Side-chain swaps in a minibinder against a DJ-1_PfpI domain-containing protein

Target, a DJ-1_PfpI domain-containing protein from Ecdysozoa: MEEVELVQNGSKLMASSAKVGQILQEQESAGRLIAAICAAPIALKSHGIAKNNKVTSHPCVKKEMEDGGYHYSEERVVHDGSVVTSRGPGTAHEFGVKLVEILKGKDKAEEVKKPMILNF

Starting binder, 93 residues: SKLSPEERAIRKAEAKSYLDVALMVAKELGIDTSKVRSFFQRMMSGSVEEIRRFLDEKGFSDLLDEEEDEEAENYVYRMMLALAIFLLLALRN

Computed backbone of the complex, before any changes:
Amino acid sequence: MEEVELVQNGSKLMASSAKVGQILQEQESAGRLIAAICAAPIALKSHGIAKNNKVTSHPCVKKEMEDGGYHYSEERVVHDGSVVTSRGPGTAHEFGVKLVEILKGKDKAEEVKKPMILNF
Amino acid sequence: SKLSPEERAIRKAEAKSYLDVALMVAKELGIDTSKVRSFFQRMMSGSVEEIRRFLDEKGFSDLLDEEEDEEAENYVYRMMLALAIFLLLALRN
Repeated sequence: MEEVELVQNGSKLMASSAKVGQILQEQESAGRLIAAICAAPIALKSHGIAKNNKVTSHPCVKKEMEDGGYHYSEERVVHDGSVVTSRGPGTAHEFGVKLVEILKGKDKAEEVKKPMILNF
Repeated sequence: SKLSPEERAIRKAEAKSYLDVALMVAKELGIDTSKVRSFFQRMMSGSVEEIRRFLDEKGFSDLLDEEEDEEAENYVYRMMLALAIFLLLALRN
């Protein structure tokens, strides 16, 4: 099984991108929403974003996030300040609904959630 | 050595979940969902060279590595990357 290697390799590429870092720094400076799921939260560490925030991620990069000084949580979706993080495909729909809630409010999020027949 | 049909089906379902997130956000931001679907399809189905060229055009030339396993990366890596790029761009101004 090479799934862990694939997730970790993808996260390294995001972490090394100057363009990714520029956009994340723009969002942080403006107080705008930053959203990352699975291994993508490593980009926060690599580009010095949202230091000390409560975050989650794919379990395979938990140690790397903790090493960056983040307050790690195993909740399925974590929203702290302007940053929303989540764990992977199994939490993706919850992650998306949380983003809609932040962007358009709770009523819109409930509208999106209903036709998906979700249990959260 | 290669993914079984069952493993590929799981990876495809995982990829679909990331597309669903992008579509949820695109709809609420007024982004053309047909363009989002096209972007994800290109990221999922394109050759590594096609994807590299596309990402270069978008300013993300440093996002692909030479060590990619074509089959394993078509679903998990590409869709995670596609969603990450989509969110970075969509949530800007």

The site was a largely nonpolar surface edged with charged residues. Binder helix 1 lay across target P89 and the helix running from A92 to L103. Binder helix 4 and nearby loops covered target G10, M14, V20, I23 and L24, along with the strand residue A35. All structures and binding effects described here were computed, and none was measured. Each variant was made from, and compared with, the best design so far, called the template.

Variant 1. F60L shortened a binder loop residue that rested on target K19, V20 and I23. The swap was predicted to leave stability about the same, and the template was kept. Leucine reached only K19, which suggested that the ring's contacts with V20 and I23 were dispensable.

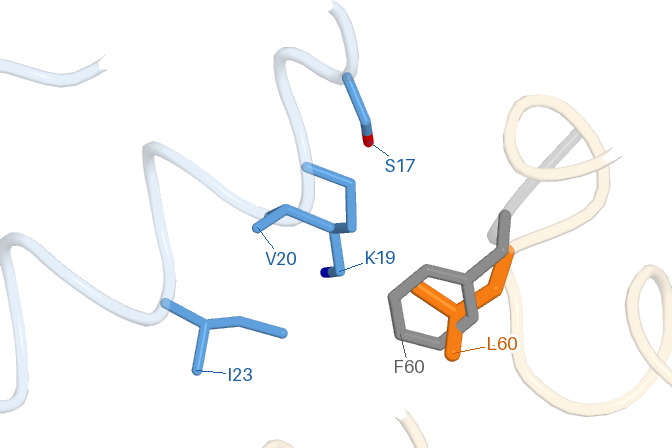
F60L near target K19, V20 and I23, with the old side chain in gray, the new one in orange and target residues in blue. Dashes in these pictures mark polar contacts in a single prediction; some don't hold up in repeat predictions, and the text doesn't count them.

Variant 2. Y77E replaced a tyrosine in binder helix 4 that lay against target G10. It was predicted to stabilize the complex, and this variant became the template. Glutamate touched L6 as well as G10 and hydrogen-bonded to the G10 backbone. Elsewhere, binder L63 reached target V20, and binder E14 no longer sat close to the like-charged target E3. A flexible polar side chain may have suited this spot better than a bulky ring.

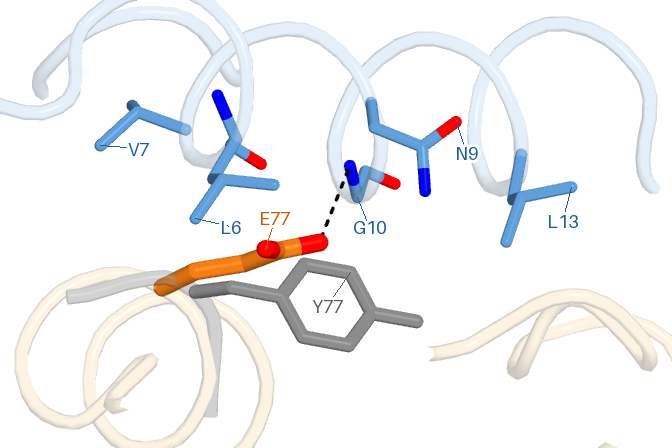
Y77E beside target L6, G10 and L13.

Variant 3. R11E, S17Y and E28Y were combined in binder helix 1. R11 had grazed target E2 and E3, S17 had grazed P89, A92 and H93, and E28 had rested on V100, K104 and K108. Together the swaps were expected to hurt, and they were dropped. Y17 settled on target P89 and H93, and Y28 added V112 and a hydrogen bond to E111, but E11 found no steady partner and binder Y18 lost target A92. Turning a positive charge negative near two target glutamates may have been costly, although no swap was isolated.

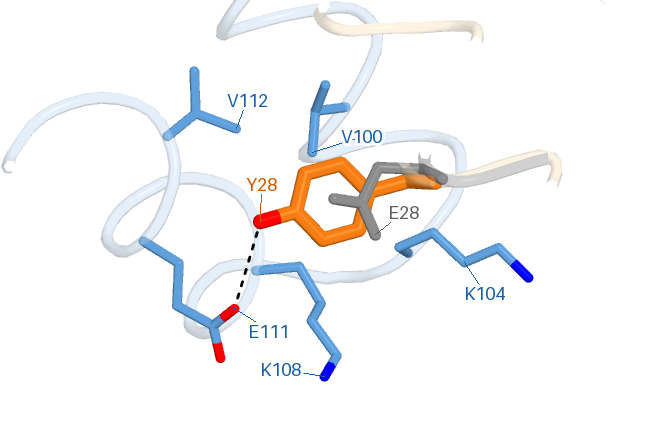
E28Y among target V100, K104, K108, E111 and V112.

Variant 4. L83A trimmed a leucine in binder helix 4 that only brushed target I37 and F95. The prediction was a destabilized complex, so leucine stayed. Alanine made no lasting target contact, binder Y18 lost target G88 and A92, and binder M80 lost target C38. The leucine probably served to hold neighboring side chains in place.

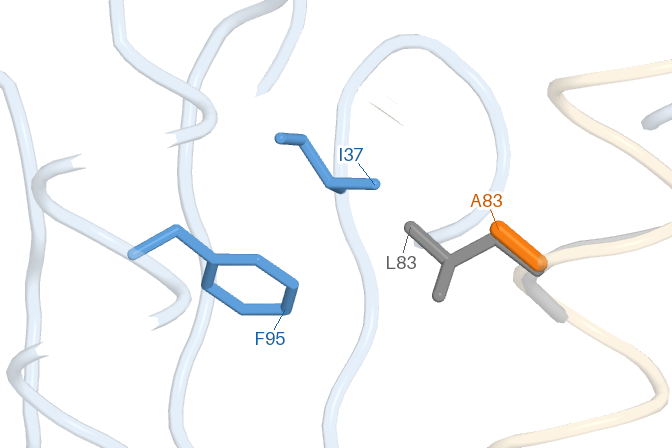
L83A opposite target I37 and F95.

Variant 5. L91F enlarged a binder loop residue that lay on target L33 and L103 and hydrogen-bonded through its backbone to Q27. It was expected neither to help nor to hurt, and the template stood. Phenylalanine kept the same partners, so this nonpolar patch apparently accepted either shape.

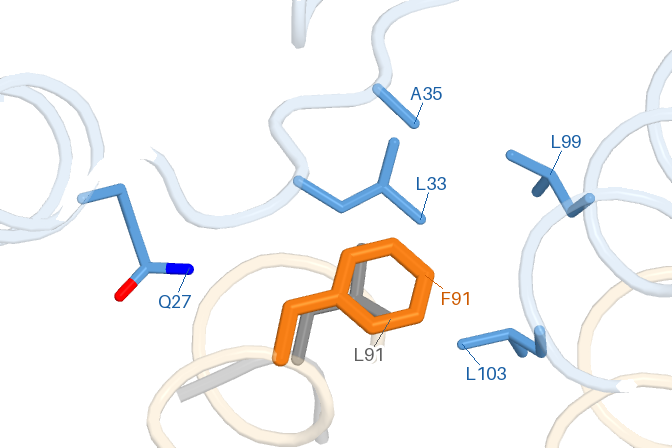
L91F with target Q27, L33 and L103.

Variant 6. E14Q removed a charge from binder helix 1, where the glutamate touched target P89 and sat near the like-charged E2. Predicted stability hardly moved, and the swap was not adopted. Glutamine retained P89 without the charge conflict, suggesting that the repulsion had been weak.

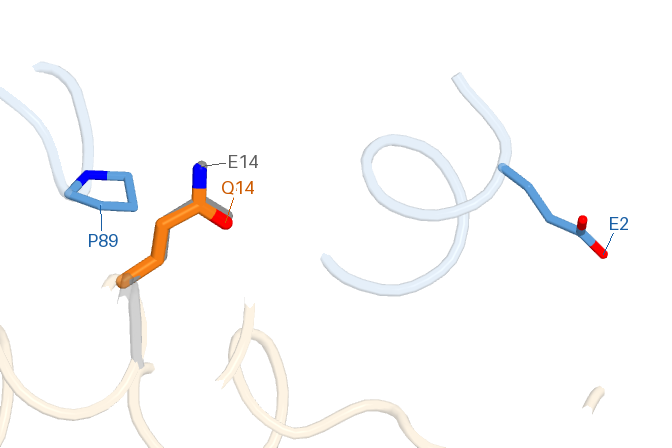
E14Q near target E2 and P89.

Variant 7. V21L lengthened a valine in binder helix 1 that nestled against target A92, F95 and G96. This swap was predicted to destabilize the complex and was discarded. Leucine held only F95, while binder L87 lost that residue and binder E77 lost its hydrogen bond to target G10. Alanine and glycine let a partner helix approach closely, and the longer side chain probably did not fit.

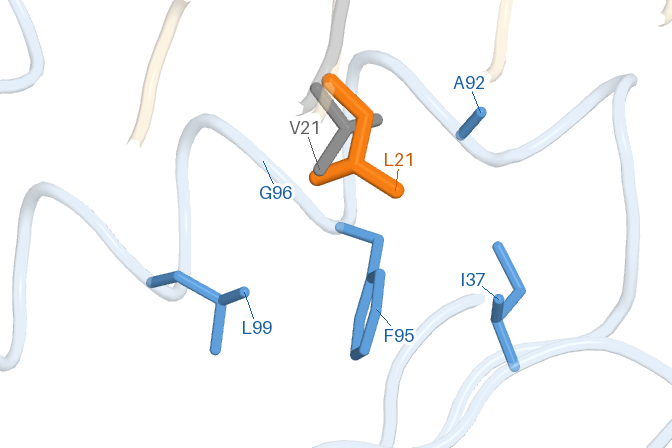
V21L facing target A92, F95 and G96.

Variant 8. E14Q, M80H and L91F were made together. Binder E14 had touched target P89 near E2, M80 in helix 4 had rested on S11 and C38, and L91 had contacted Q27, L33 and L103. The combination was expected to help and became the template. H80 lay against target V7 and A40 and hydrogen-bonded to the I37 backbone. Q14 kept P89, and F91 added a backbone hydrogen bond to R32. Binder E77 lost target G10 altogether, so that bond was apparently not essential. Because E14Q and L91F had each been neutral, the histidine's pairing with the target strand was a plausible cause, but M80H was never tested alone and the swaps may have cooperated.

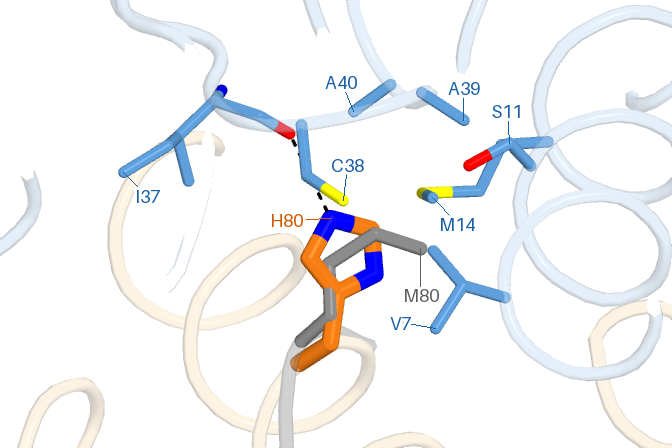
M80H among target V7, S11, I37, C38 and A40.

Variant 9. A84Q extended an alanine in binder helix 4 that touched target M14. No appreciable change in stability was predicted, and alanine was retained. Glutamine kept M14, reached A40 and hydrogen-bonded to the backbone of A35 and I37. The cost of taking a polar amide out of water may have offset those bonds.

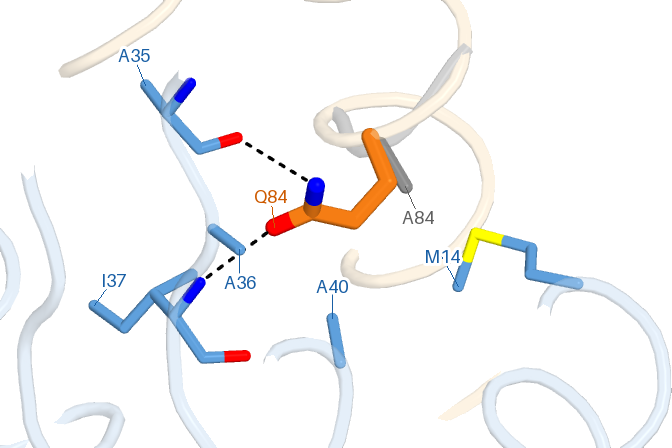
A84Q beside target M14, A35, I37 and A40.

Variant 10. L81M altered a leucine in binder helix 4 that made only glancing contact with target M14. The complex was predicted to be about as stable as before, leaving the template in place. Methionine settled against G10 and M14, but this added packing seemed to be worth little.

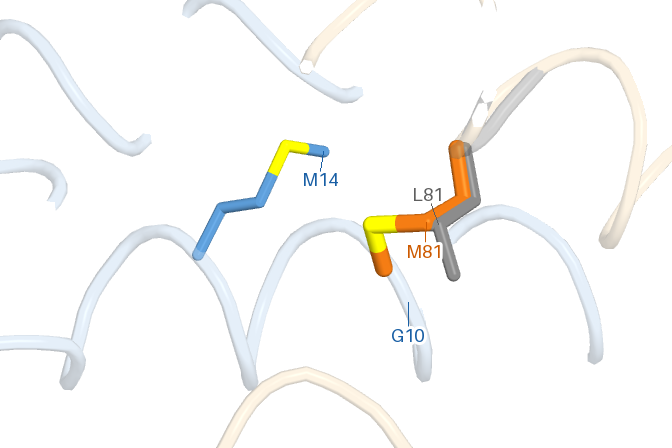
L81M near target G10 and M14.

Variant 11. L63V shortened a binder loop leucine spanning target L13, M14 and V20. Its expected effect was neutral, and it was not carried forward. Valine kept only M14, while binder F60 regained target V20 and perhaps made up part of the loss.

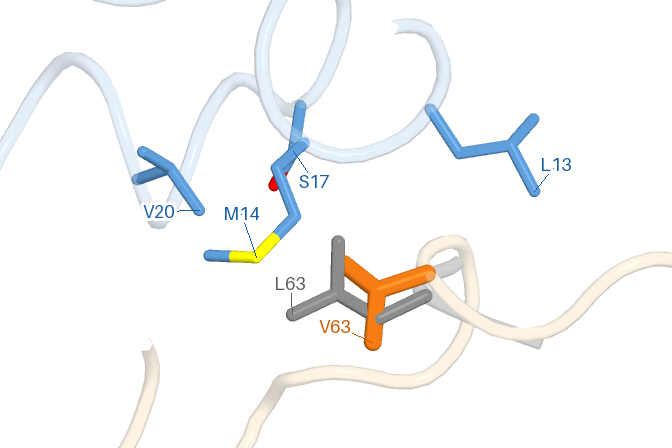
L63V with target L13, M14 and V20.

Variant 12. N93Q lengthened the binder's last residue, which skimmed target R32. It made no real difference to predicted stability, and the template was unchanged. Glutamine likewise only skimmed R32, consistent with a chain end that contributed little.

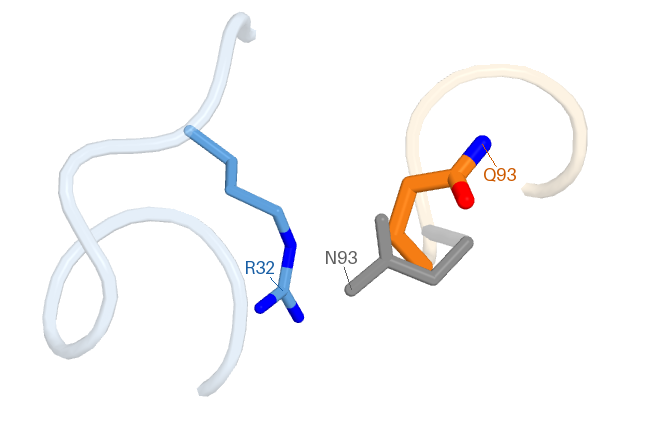
N93Q beside target R32.

Variant 13. D20K, L83F and L88Y were combined. In binder helix 1, D20 had leaned on and hydrogen-bonded to target H93. In helix 4, L83 had brushed target I37, and L88 had rested on V20, I23 and L24. The set was predicted to destabilize the complex and was set aside. K20 lost the hydrogen bond and scarcely reached H93, whereas F83 pressed on I37 and F95, and Y88 added M14. Binder V21 slipped from target F95 and G96, and binder M24 from H93. The lost bond, crowding by the rings, or both could have been responsible.

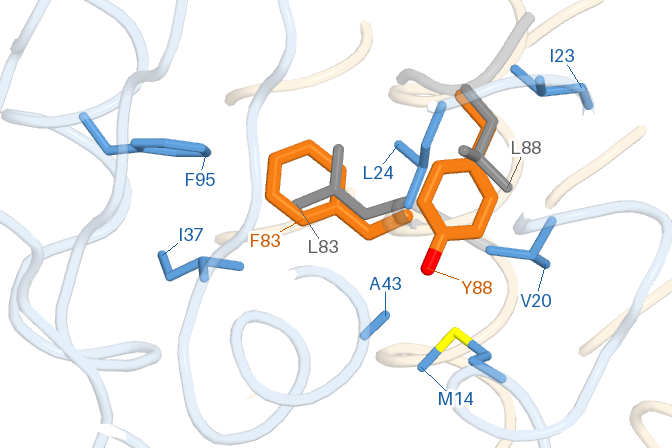
L88Y and L83F with target M14, V20, I23, L24, I37 and F95.

Variant 14. M44K and E71G were joined to A84Q. Binder M44, in helix 2, and E71, in a loop, had no stable target contact, while A84 touched target M14. The three were expected to leave binding much as it was, and none was kept. K44 and G71 stayed clear of the target. Q84 again bonded to the backbone of target A35 and I37 without evident benefit.

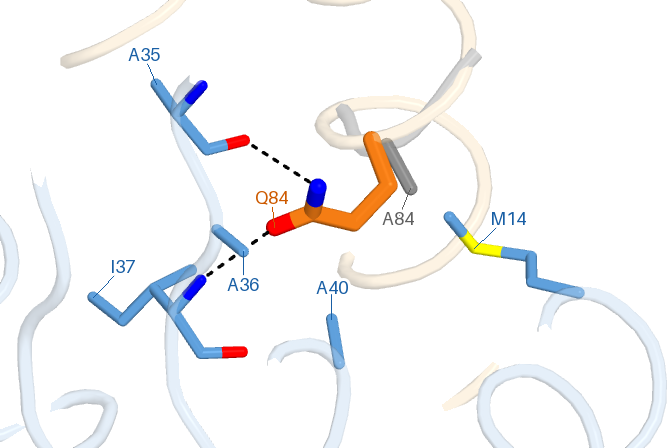
A84Q with target M14, A35, I37 and A40.

Variant 15. A13R and D65P accompanied A84Q. Binder A13, in helix 1, had no steady partner, the loop residue D65 grazed target N9 and L13, and A84 touched M14. Predicted stability stayed level, so the template remained. R13 found no partner, P65 grazed only L13, and Q84 repeated its hydrogen bonds. Binder D62 gained a bond to the target A18 backbone, but binder H80 lost target V7 and binder L87 lost target A35, so gains and losses may have cancelled.

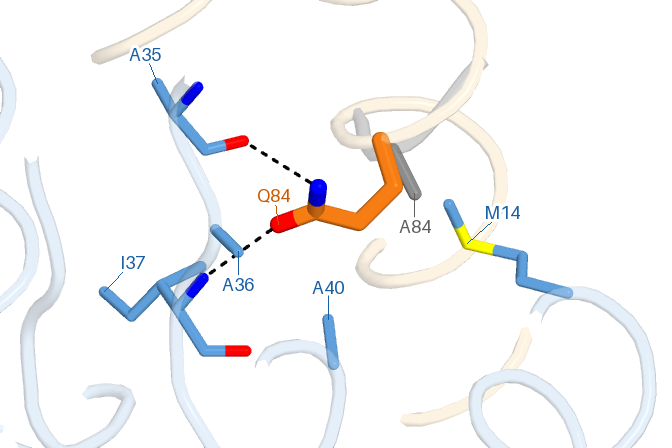
A84Q near target M14, A35, I37 and A40.

Variant 16. E28A cut back the glutamate in binder helix 1 that lay along target V100, K104 and K108. The swap was predicted neither to stabilize nor to destabilize the complex, and glutamate stayed. Alanine touched only V100. Despite the opposite charges, contact with the lysines had apparently added little.

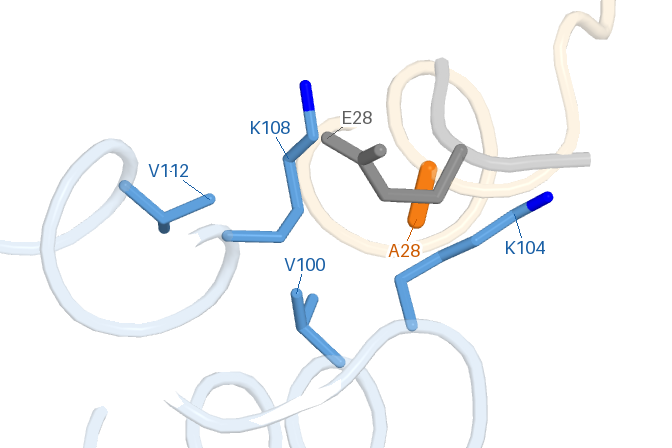
E28A facing target V100, K104 and K108.

Variant 17. F91M replaced the binder loop ring that rested on target L33 and L103, with backbone hydrogen bonds to Q27 and R32. Little change in binding was expected, and phenylalanine was retained. Methionine kept all of these but the R32 bond, again suggesting a patch that accepted varied nonpolar shapes.

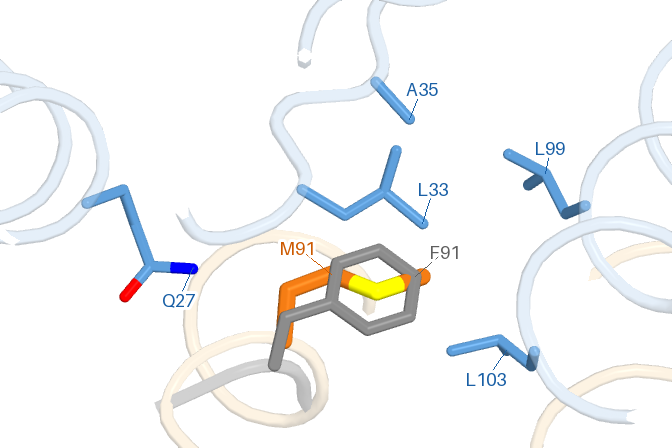
F91M with target Q27, L33 and L103.

The best design was variant 8, which carried E14Q, Y77E, M80H and L91F. It was predicted to bind better than the starting design, and its interface was modelled with confidence.

Final binder: SKLSPEERAIRKAQAKSYLDVALMVAKELGIDTSKVRSFFQRMMSGSVEEIRRFLDEKGFSDLLDEEEDEEAENYVERMHLALAIFLLLAFRN

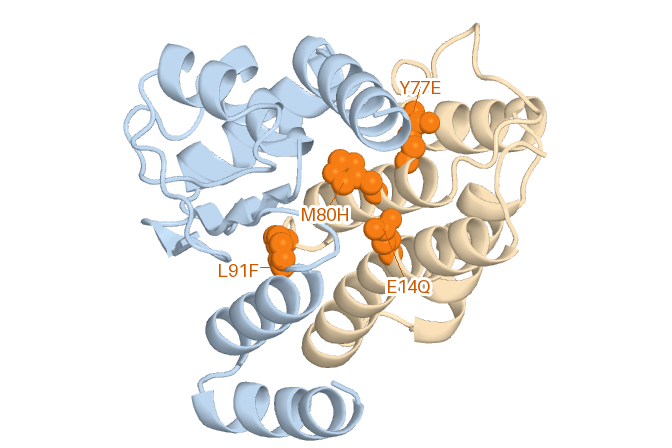
The final complex, with the target in pale blue, the binder in pale orange and side chains that differ from the start as orange spheres.

The predictions favored a close-fitting nonpolar core. In binder helix 1, Y18 covered target I37, G88, P89 and A92, M24 lay over H93, G96, V112 and M116, and position 21 preferred the compact valine against A92, F95 and G96. In binder helix 4, L87 met target A35 and F95, L88 met V20, I23 and L24, and position 83 did better with leucine than alanine. Binder position 91 accepted leucine, phenylalanine or methionine against target L33 and L103.

Polar side chains were favored at binder 77, as glutamate near target L6, and possibly at 80, as histidine bonding to the target I37 backbone. The final model also kept binder D20 bonded to target H93 and a salt bridge between binder R92 and target E26, though neither was tested alone. Binder positions 28, 60 and 63 tolerated smaller residues, and extra contacts from 81 or 84 brought no predicted gain. The predictions argued against lengthening 21 or hollowing out 83 and, less certainly, against combining new aromatic bulk with charge reversals at 11 or 20.